Designing a minibinder for ribosomal protein uL24

The target is large ribosomal subunit protein uL24, or possibly one domain of it: MKKLNVKKDDTVVVISGKDKGKKGKVLSAFPAEERIVVQGANMVTRHRKPRKQGETGGRIEHEGTINASNVMLVCPKCGVATRVGHAMDGDKKVRVCKKCGKNID

The starting binder is: GEEEIEELTAEELRELFREMIDEWYYDEEMREEGRFFRRAIEEAEAEELRELFELFRRYFEEYR

The predicted pose of the binder on its target:
């Protein structure tokens, strides 16, 4: 399985595609597919399946998935979009900000 | 309530998701995303299914 450098609850910024420049919280991550859901990005509309011919079902708007390669982490400590490094904190591997060097986890 | 989600088995969660996907991701325009979610729920572990349920609960909260 492929691992992602971003995970649920991270703040990210979209760096490419139609949502470039948007910041949001990662609502969900799907590492095997390299896809994530970012709050406010890739807004789509869904319609509930009509139960009778001619009837309009319910309607929602929500975030669709985007490719994880289209975002960068926004470091919670320094606030800058950053690449993610890794370090050991005791026996545990943690993510670190490549800009400020602080533990992100 | 919210405690009911923590008590559902993985298979019970999959059944809920199958129904939701059939209801909301059936059309040709969204066919690819529907296939994605169908594959994801069949391969997911229980913890991943619970996280996905929280996402969908957020999506449908106003329209339940």
């Amino acid at each position: 399985m492929k691992k992602l450098n971003v995970k649920k609850d991270d703040t990210v910024v979209v760096i490419s595609g139609k949502d470039k420049g948007k910041k949001g919280k990662v609502l969900s991550a799907f590492p095997a597919e390299e896809r994530i859901v970012v709050q406010g990005a890739n807004m789509v509309t869904r319609h509930r399946k009509p139960r009778k011919q001619g009837e309009t079902g319910g309607r929602i708007e929500h975030e669709g998935t985007i490719n994880a390669s289209n975002v960068m982490l926004v470091c919670p400590k320094c606030g800058v979009a950053t690449r993610v490094g890794h370090a050991m904190d005791g026996d545990k591997k943690v993510r670190v900000c490549k800009k400020c060097g602080k533990n992100i986890d | 309530g919210e405690e009911e989600i923590e008590e559902l088995t993985a298979e019970e969660l999959r059944e809920l998701f199958r129904e939701m996907i059939d209801e909301w991701y059936y059309d040709e325009e969204m066919r690819e995303e529907g296939r994605f979610f169908r594959r994801a729920i069949e391969e997911a572990e229980a913890e991943e299914l619970r996280e996905l349920f929280e996402l969908f609960r957020r999506y449908f909260e106003e329209y339940r």

All structures and binding outcomes here come from computational prediction, and none is a laboratory measurement.

In the starting binder, which serves as the first template, W24 of helix 1 lies against target R46, H47, R48, G58, R59 and I60. Which way does W24->Y shift affinity? Neither way; predicted affinity is about the same, and the template stays. Tyrosine keeps only R48 and I60, and the contacts do not explain why the smaller footprint costs so little.

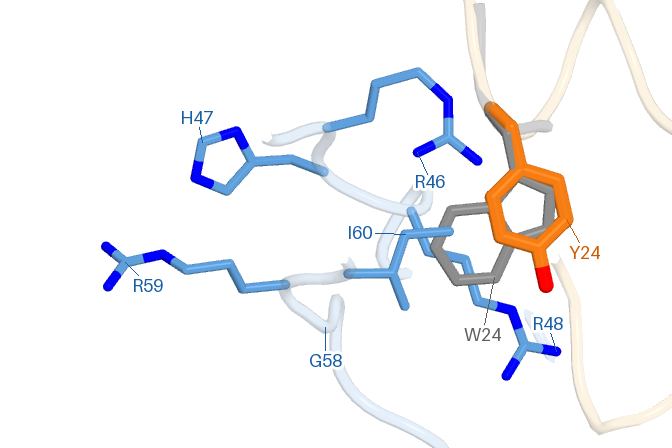
W24->Y beside target R46, H47, R48, G58, R59 and I60, with the old side chain gray, the new one orange and target residues blue. The close-ups each come from a single predicted structure, whose polar contacts are dashed; the text follows the consensus of the predictions, so the two can differ.

The binder's E33, in helix 2, hydrogen-bonds to the backbone of target T65. Is the E33->D mutant predicted to bind more strongly? No, it appears to bind more weakly, and its position on the target becomes uncertain. Aspartate has the same charge but is a carbon shorter, so reach may matter here.

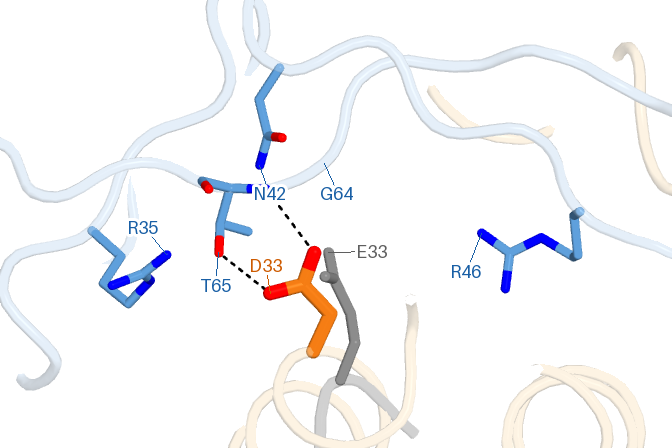
Binder E33->D with target R35, N42, R46, G64 and T65.

Binder F37, also in helix 2, only grazes target F30. Is it true that F37->R would impair recognition? True; recognition is predicted to suffer, and no reliable bound arrangement emerges. So slight a contact hardly explains this, but the ring may support the binder's own core, where a charge would fit poorly.

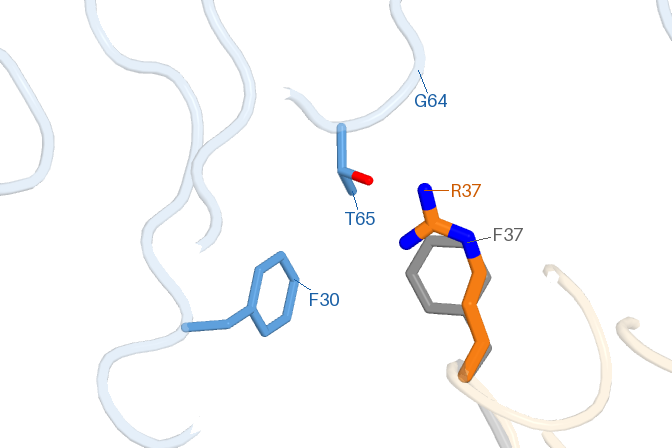
F37->R laid onto the template's pose, with target F30, G64 and T65.

The neighboring binder residue, F36, nestles among target F30, E33, R35 and T65. Where does F36->N send affinity? Downward; it likely drops, and the docking is left in doubt. A small polar amide probably cannot replace a ring that covers both the target's phenylalanine and the carbon portions of its polar side chains.

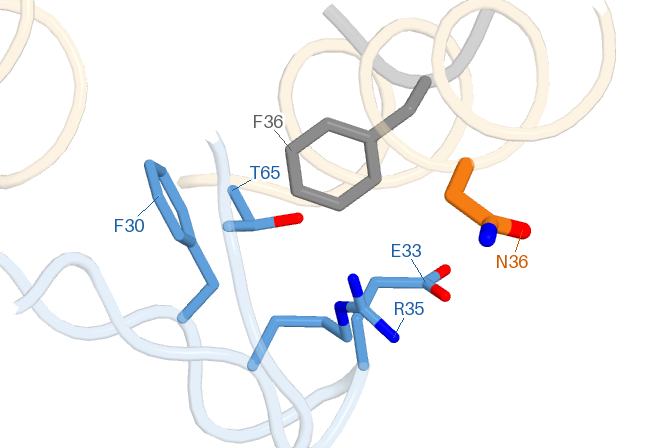
F36->N with target F30, E33, R35 and T65.

In binder helix 2, M30 rests on target R46, while E43 sits near the like-charged target E33. Does M30->S + E43->R strengthen predicted binding? Yes, by a large margin, and this mutant becomes the template. S30 still touches R46 and adds a hydrogen bond to it, and R43 forms a salt bridge with target E33. Binder A40 and F60 pick up target F30 and H62 respectively, while binder E33 loses its bond to T65. Turning repulsion into attraction is a plausible cause, but the two mutations cannot be credited separately.

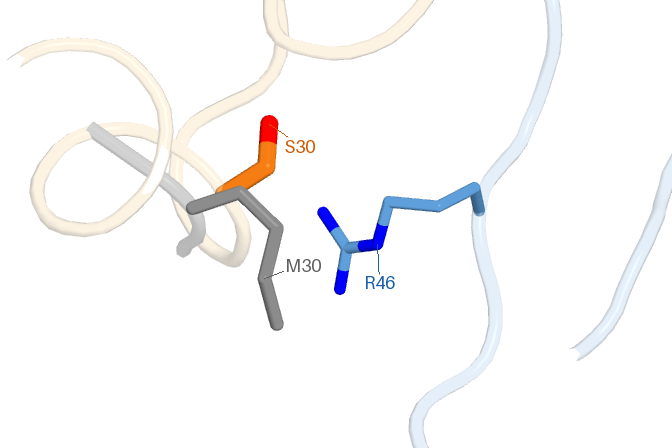
M30->S next to target R46.

Y26, in the loop after binder helix 1, leans on target R48, K49 and P50, while binder loop residue E62 has no lasting contact. Would Y26->E + E62->A impair recognition? It would, severely, according to the prediction. E26 trades the ring's contacts for a salt bridge with target R51, and A62 just brushes target I60. Binder E23 loses its backbone hydrogen bond to K49, and binder D27 and S30 lose their polar links to R46. This basic stretch may need a ring more than another charge, though E62->A could contribute.

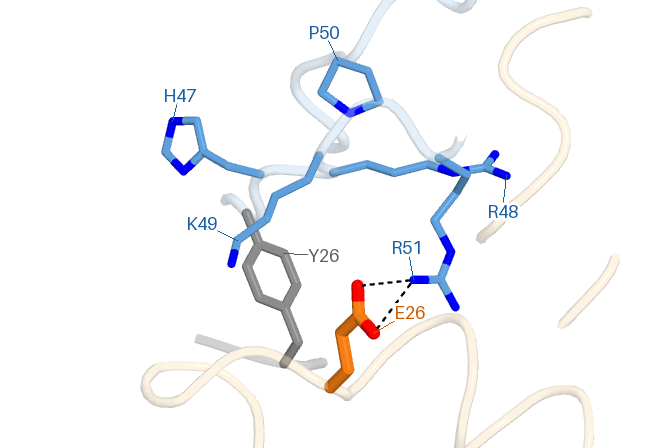
Y26->E with target H47, R48, K49, P50 and R51.

Binder W24 now covers target R46, H47, R48, G58 and I60, with Y26 alongside on R48, K49 and P50. Predict how W24->F + Y26->A moves affinity. Sharply downward is the computed result, with no trustworthy placement of the binder. Shrinking both side chains probably strips too much surface from the patch around R48.

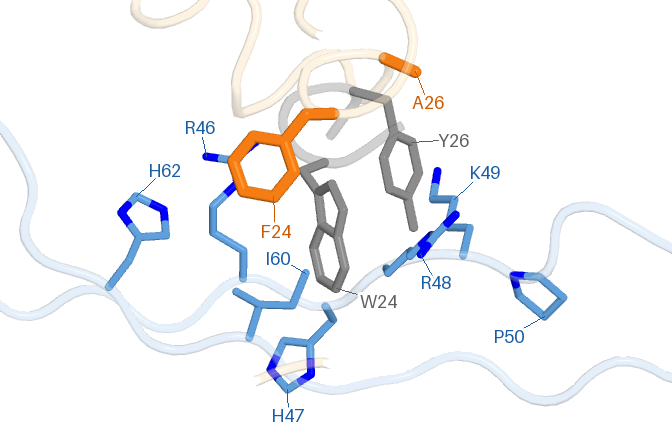
W24->F + Y26->A with target R46, H47, R48, K49, P50, I60 and H62.

E23, in binder helix 1, touches target R48, forms a salt bridge with it and hydrogen-bonds backbone to backbone with K49, while W24 fills the adjacent patch. Is E23->Q + W24->Y expected to bind more strongly? No, far more weakly. Q23 keeps the packing and backbone bond without the salt bridge, and Y24 reaches only R48 and I60. Binder E62 gains a bridge to R48, but Y26 slips off that residue, and the D27 and S30 bonds to R46 disappear. Since W24->Y was tolerated earlier, the lost charge is a suspect, although that comparison used a different template.

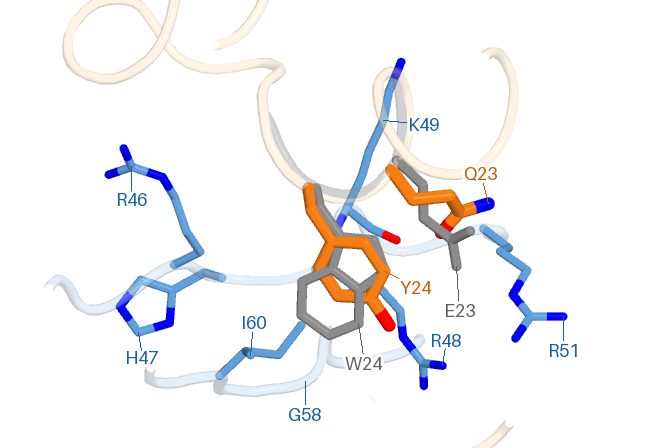
E23->Q + W24->Y with target R46, H47, R48, K49, R51, G58 and I60.

Consider W24->F + Y26->V, which replaces the binder rings spanning target R46 to P50, G58 and I60. Is it true that this would harm recognition? True; the predicted loss is large. F24 touches just R48 and I60, and V26 just K49. The D27 and S30 bonds to R46 go, as does binder F60's contact with target H62. Valine is hydrophobic but probably too short to stand in for tyrosine, at least beside a smaller residue 24.

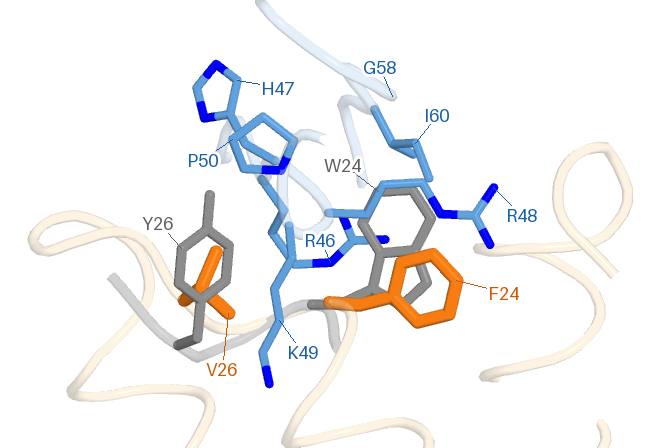
W24->F + Y26->V with target R46, H47, R48, K49, P50, G58 and I60.

Which way does affinity go with W24->F alone, changing the binder ring that lies on target R46, H47, R48, G58 and I60? Downward; it likely drops, though less than when Y26 also changes, which suggests that Y26 makes its own contribution. F24 retains only R48 and I60. Tyrosine had that same footprint without a penalty in the first template, so its hydroxyl or the different background may matter as well as ring size.

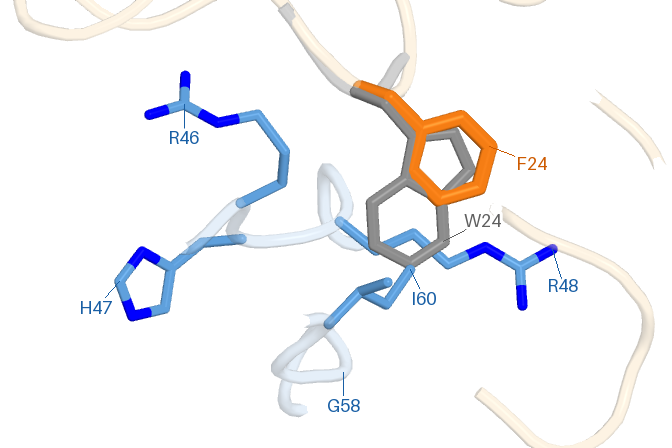
W24->F with target R46, H47, R48, G58 and I60.

Binder L55, in helix 3, sits on the target's strand residues L27 and V37, and Y26 on R48, K49 and P50. Does Y26->D + L55->I appear to bind more strongly? No, much more weakly, and the modelled complex is unreliable. Aspartate removes the ring, and isoleucine branches near the backbone, which may suit the helix and its packing less well. The other Y26 replacements also accompany large losses, so L55->I need not be responsible.

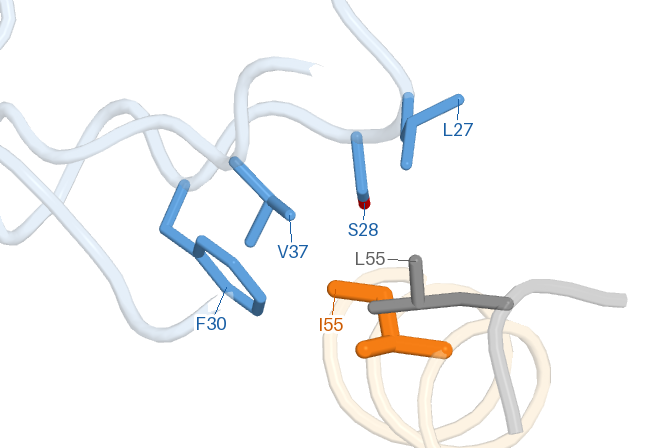
L55->I with target L27, S28, F30 and V37.

R58, in binder helix 3, rests on target L27 and forms a salt bridge with E63, while F36 sits among target F30, E33, R35 and T65. Would F36->Y + R58->D impair recognition? Yes, greatly, in a prediction that cannot settle where the binder sits. Aspartate might repel E63, and the added hydroxyl might crowd the site around F36. Either could be enough.

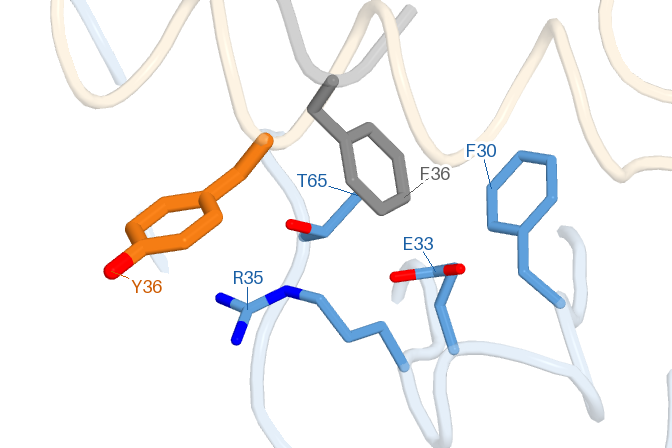
F36->Y with target F30, E33, R35 and T65.

Binder E29, in helix 2, skims target R46, and Y59, in helix 3, lies on target H62 and hydrogen-bonds to the backbone of E63. In which direction does E29->D + Y59->Q shift affinity? Downward; a drop is expected. D29 still skims R46, while Q59 touches I60 and hydrogen-bonds to H62. Binder R58 leaves L27 and E63 for the backbone of target E61, and F60 leaves I60. Binder W24 and E33 regain target R59 and T65 respectively, apparently without making up the loss. A ring at 59 may help seat helix 3, although its effect is not isolated.

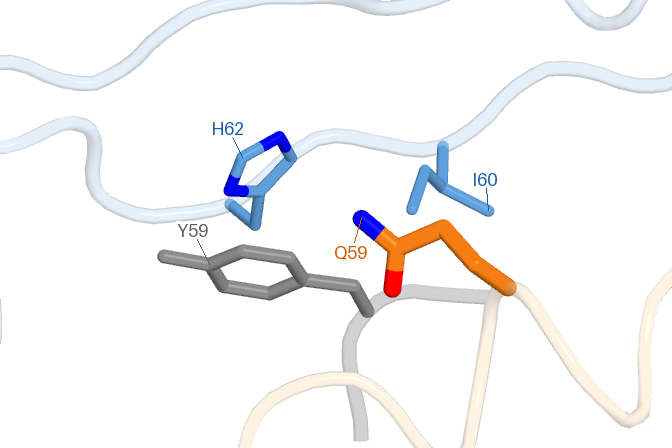
Y59->Q with target I60 and H62, the old binder laid onto the new pose.

E54, in binder helix 3, forms a salt bridge with target K8, a turn away from R58 and its contacts with target L27 and E63. Is E54->R + R58->S predicted to bind more tightly? No, it appears far weaker. R54 finds no stable partner, and S58 only brushes I60. Binder W24, F56 and Y59 gain packing on target R59, H62 and I60 respectively, but the Y25 bond to H62, the D27 bridge to R46 and the Y59 bond to E63 vanish. Losing both charge pairs probably lets the helix shift.

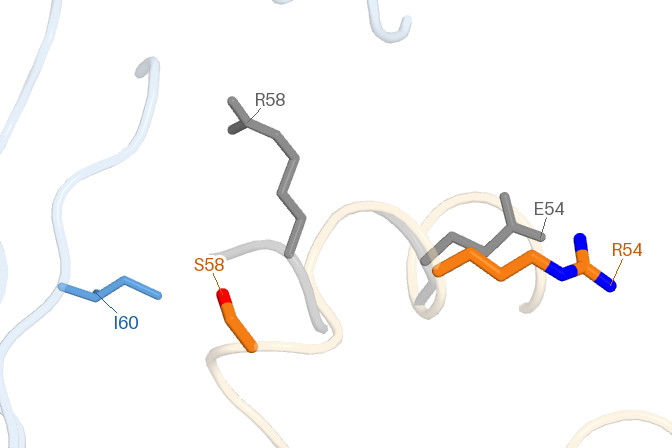
E54->R + R58->S with target I60, the old binder laid onto the new pose.

Binder E51, in helix 3, makes no persistent contact with the target. Is it true that E51->N would impair recognition? True; predicted binding weakens. N51 makes only glancing contact with target K8, which explains little. The acid may have offered longer-range attraction to that lysine, and asparagine is also less favorable in a helix.

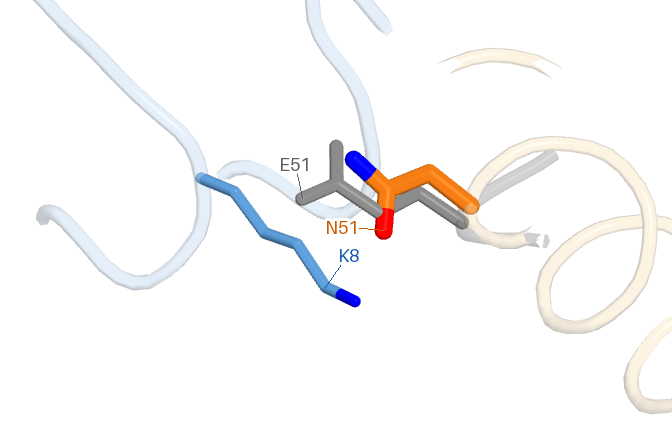
E51->N near target K8.

Y63, in the binder's terminal loop, only just reaches target R48. Where does Y63->L take affinity? Upward; it likely rises, and this mutant becomes the template. L63 has no regular target contact, but binder E33 now forms a salt bridge with target R46, and binder E62 one with R48. The D27 and S30 bonds to R46 and the F60 contact with H62 are lost, so they seem dispensable. The benefit is probably indirect, perhaps through repositioning of the tail.

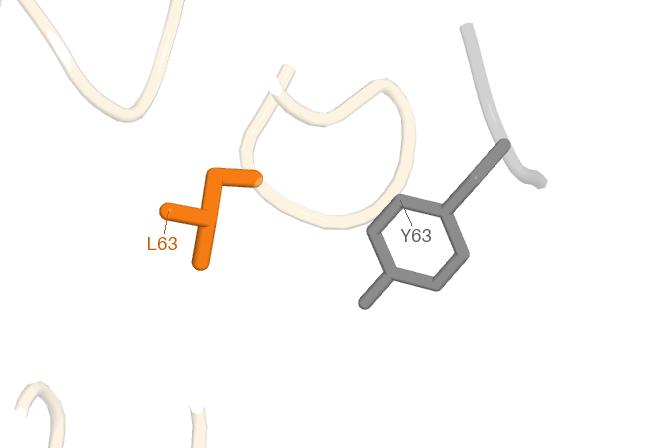
Y63->L, with the old binder laid onto the new pose and no target residue close enough to draw.

In binder helix 3, L52 touches target F30, and Y59 lies on H62 while hydrogen-bonding to the backbone of E63. Is L52->M + Y59->W expected to bind more strongly? Yes, it appears stronger, and both mutations are kept. M52 stays on F30, and W59 stays on H62 and hydrogen-bonds to E63. Binder E51 now meets target K8 and S28, hydrogen-bonding to the latter, while Y25 stops packing against H62. The flexible methionine and broader ring may seat the helix better, though their shares are unknown.

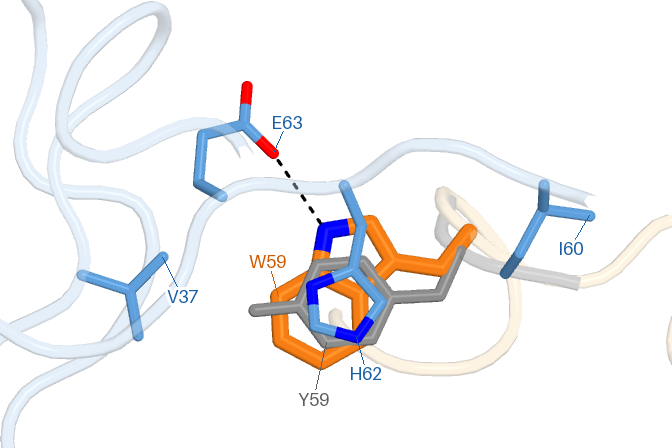
Y59->W with target V37, I60, H62 and E63.

The best design carries M30->S + E43->R + L52->M + Y59->W + Y63->L. It is predicted to bind far better than the starting binder, with a confidently modelled interface.

Its sequence is: GEEEIEELTAEELRELFREMIDEWYYDEESREEGRFFRRAIERAEAEELREMFELFRRWFEELR

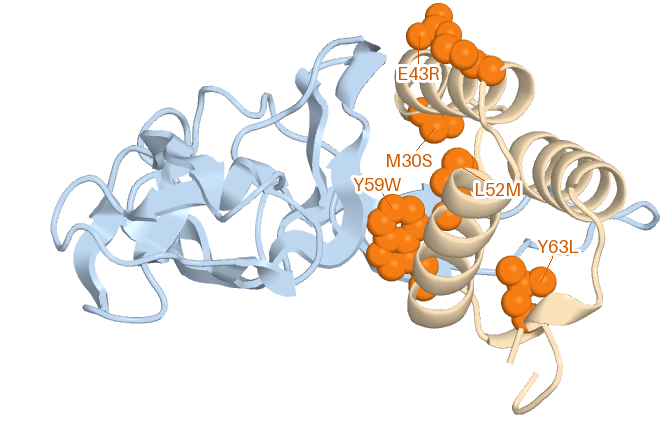
The final complex, with the target pale blue, the binder pale orange and side chains that differ from the start as orange spheres.

Along the target's basic R46 to K49 stretch, the predictions favor large aromatics at binder positions 24 and 26, with tryptophan the safest choice at 24. They also favor acids, with binder E23 facing R48 and binder E33 facing R46, beside the small S30. Around target F30 they favor hydrophobic side chains, namely binder F36, F37 and M52, together with R43 opposite the target's E33. The best design sets L55 on target L27 and V37, E51 near K8 and S28, R58 against E63, Y25 and W59 at H62, and F60 on I60, with leucine preferred to tyrosine at binder position 63.

The predictions argue against shrinking the ring at binder position 26, using phenylalanine at 24, placing asparagine at 36 or 51 or arginine at 37, shortening binder E33, and removing the charges at 23, 54 or 58. The evidence for 23, 26, 54 and 58 comes only from paired mutations, so it is less certain for any one of those positions.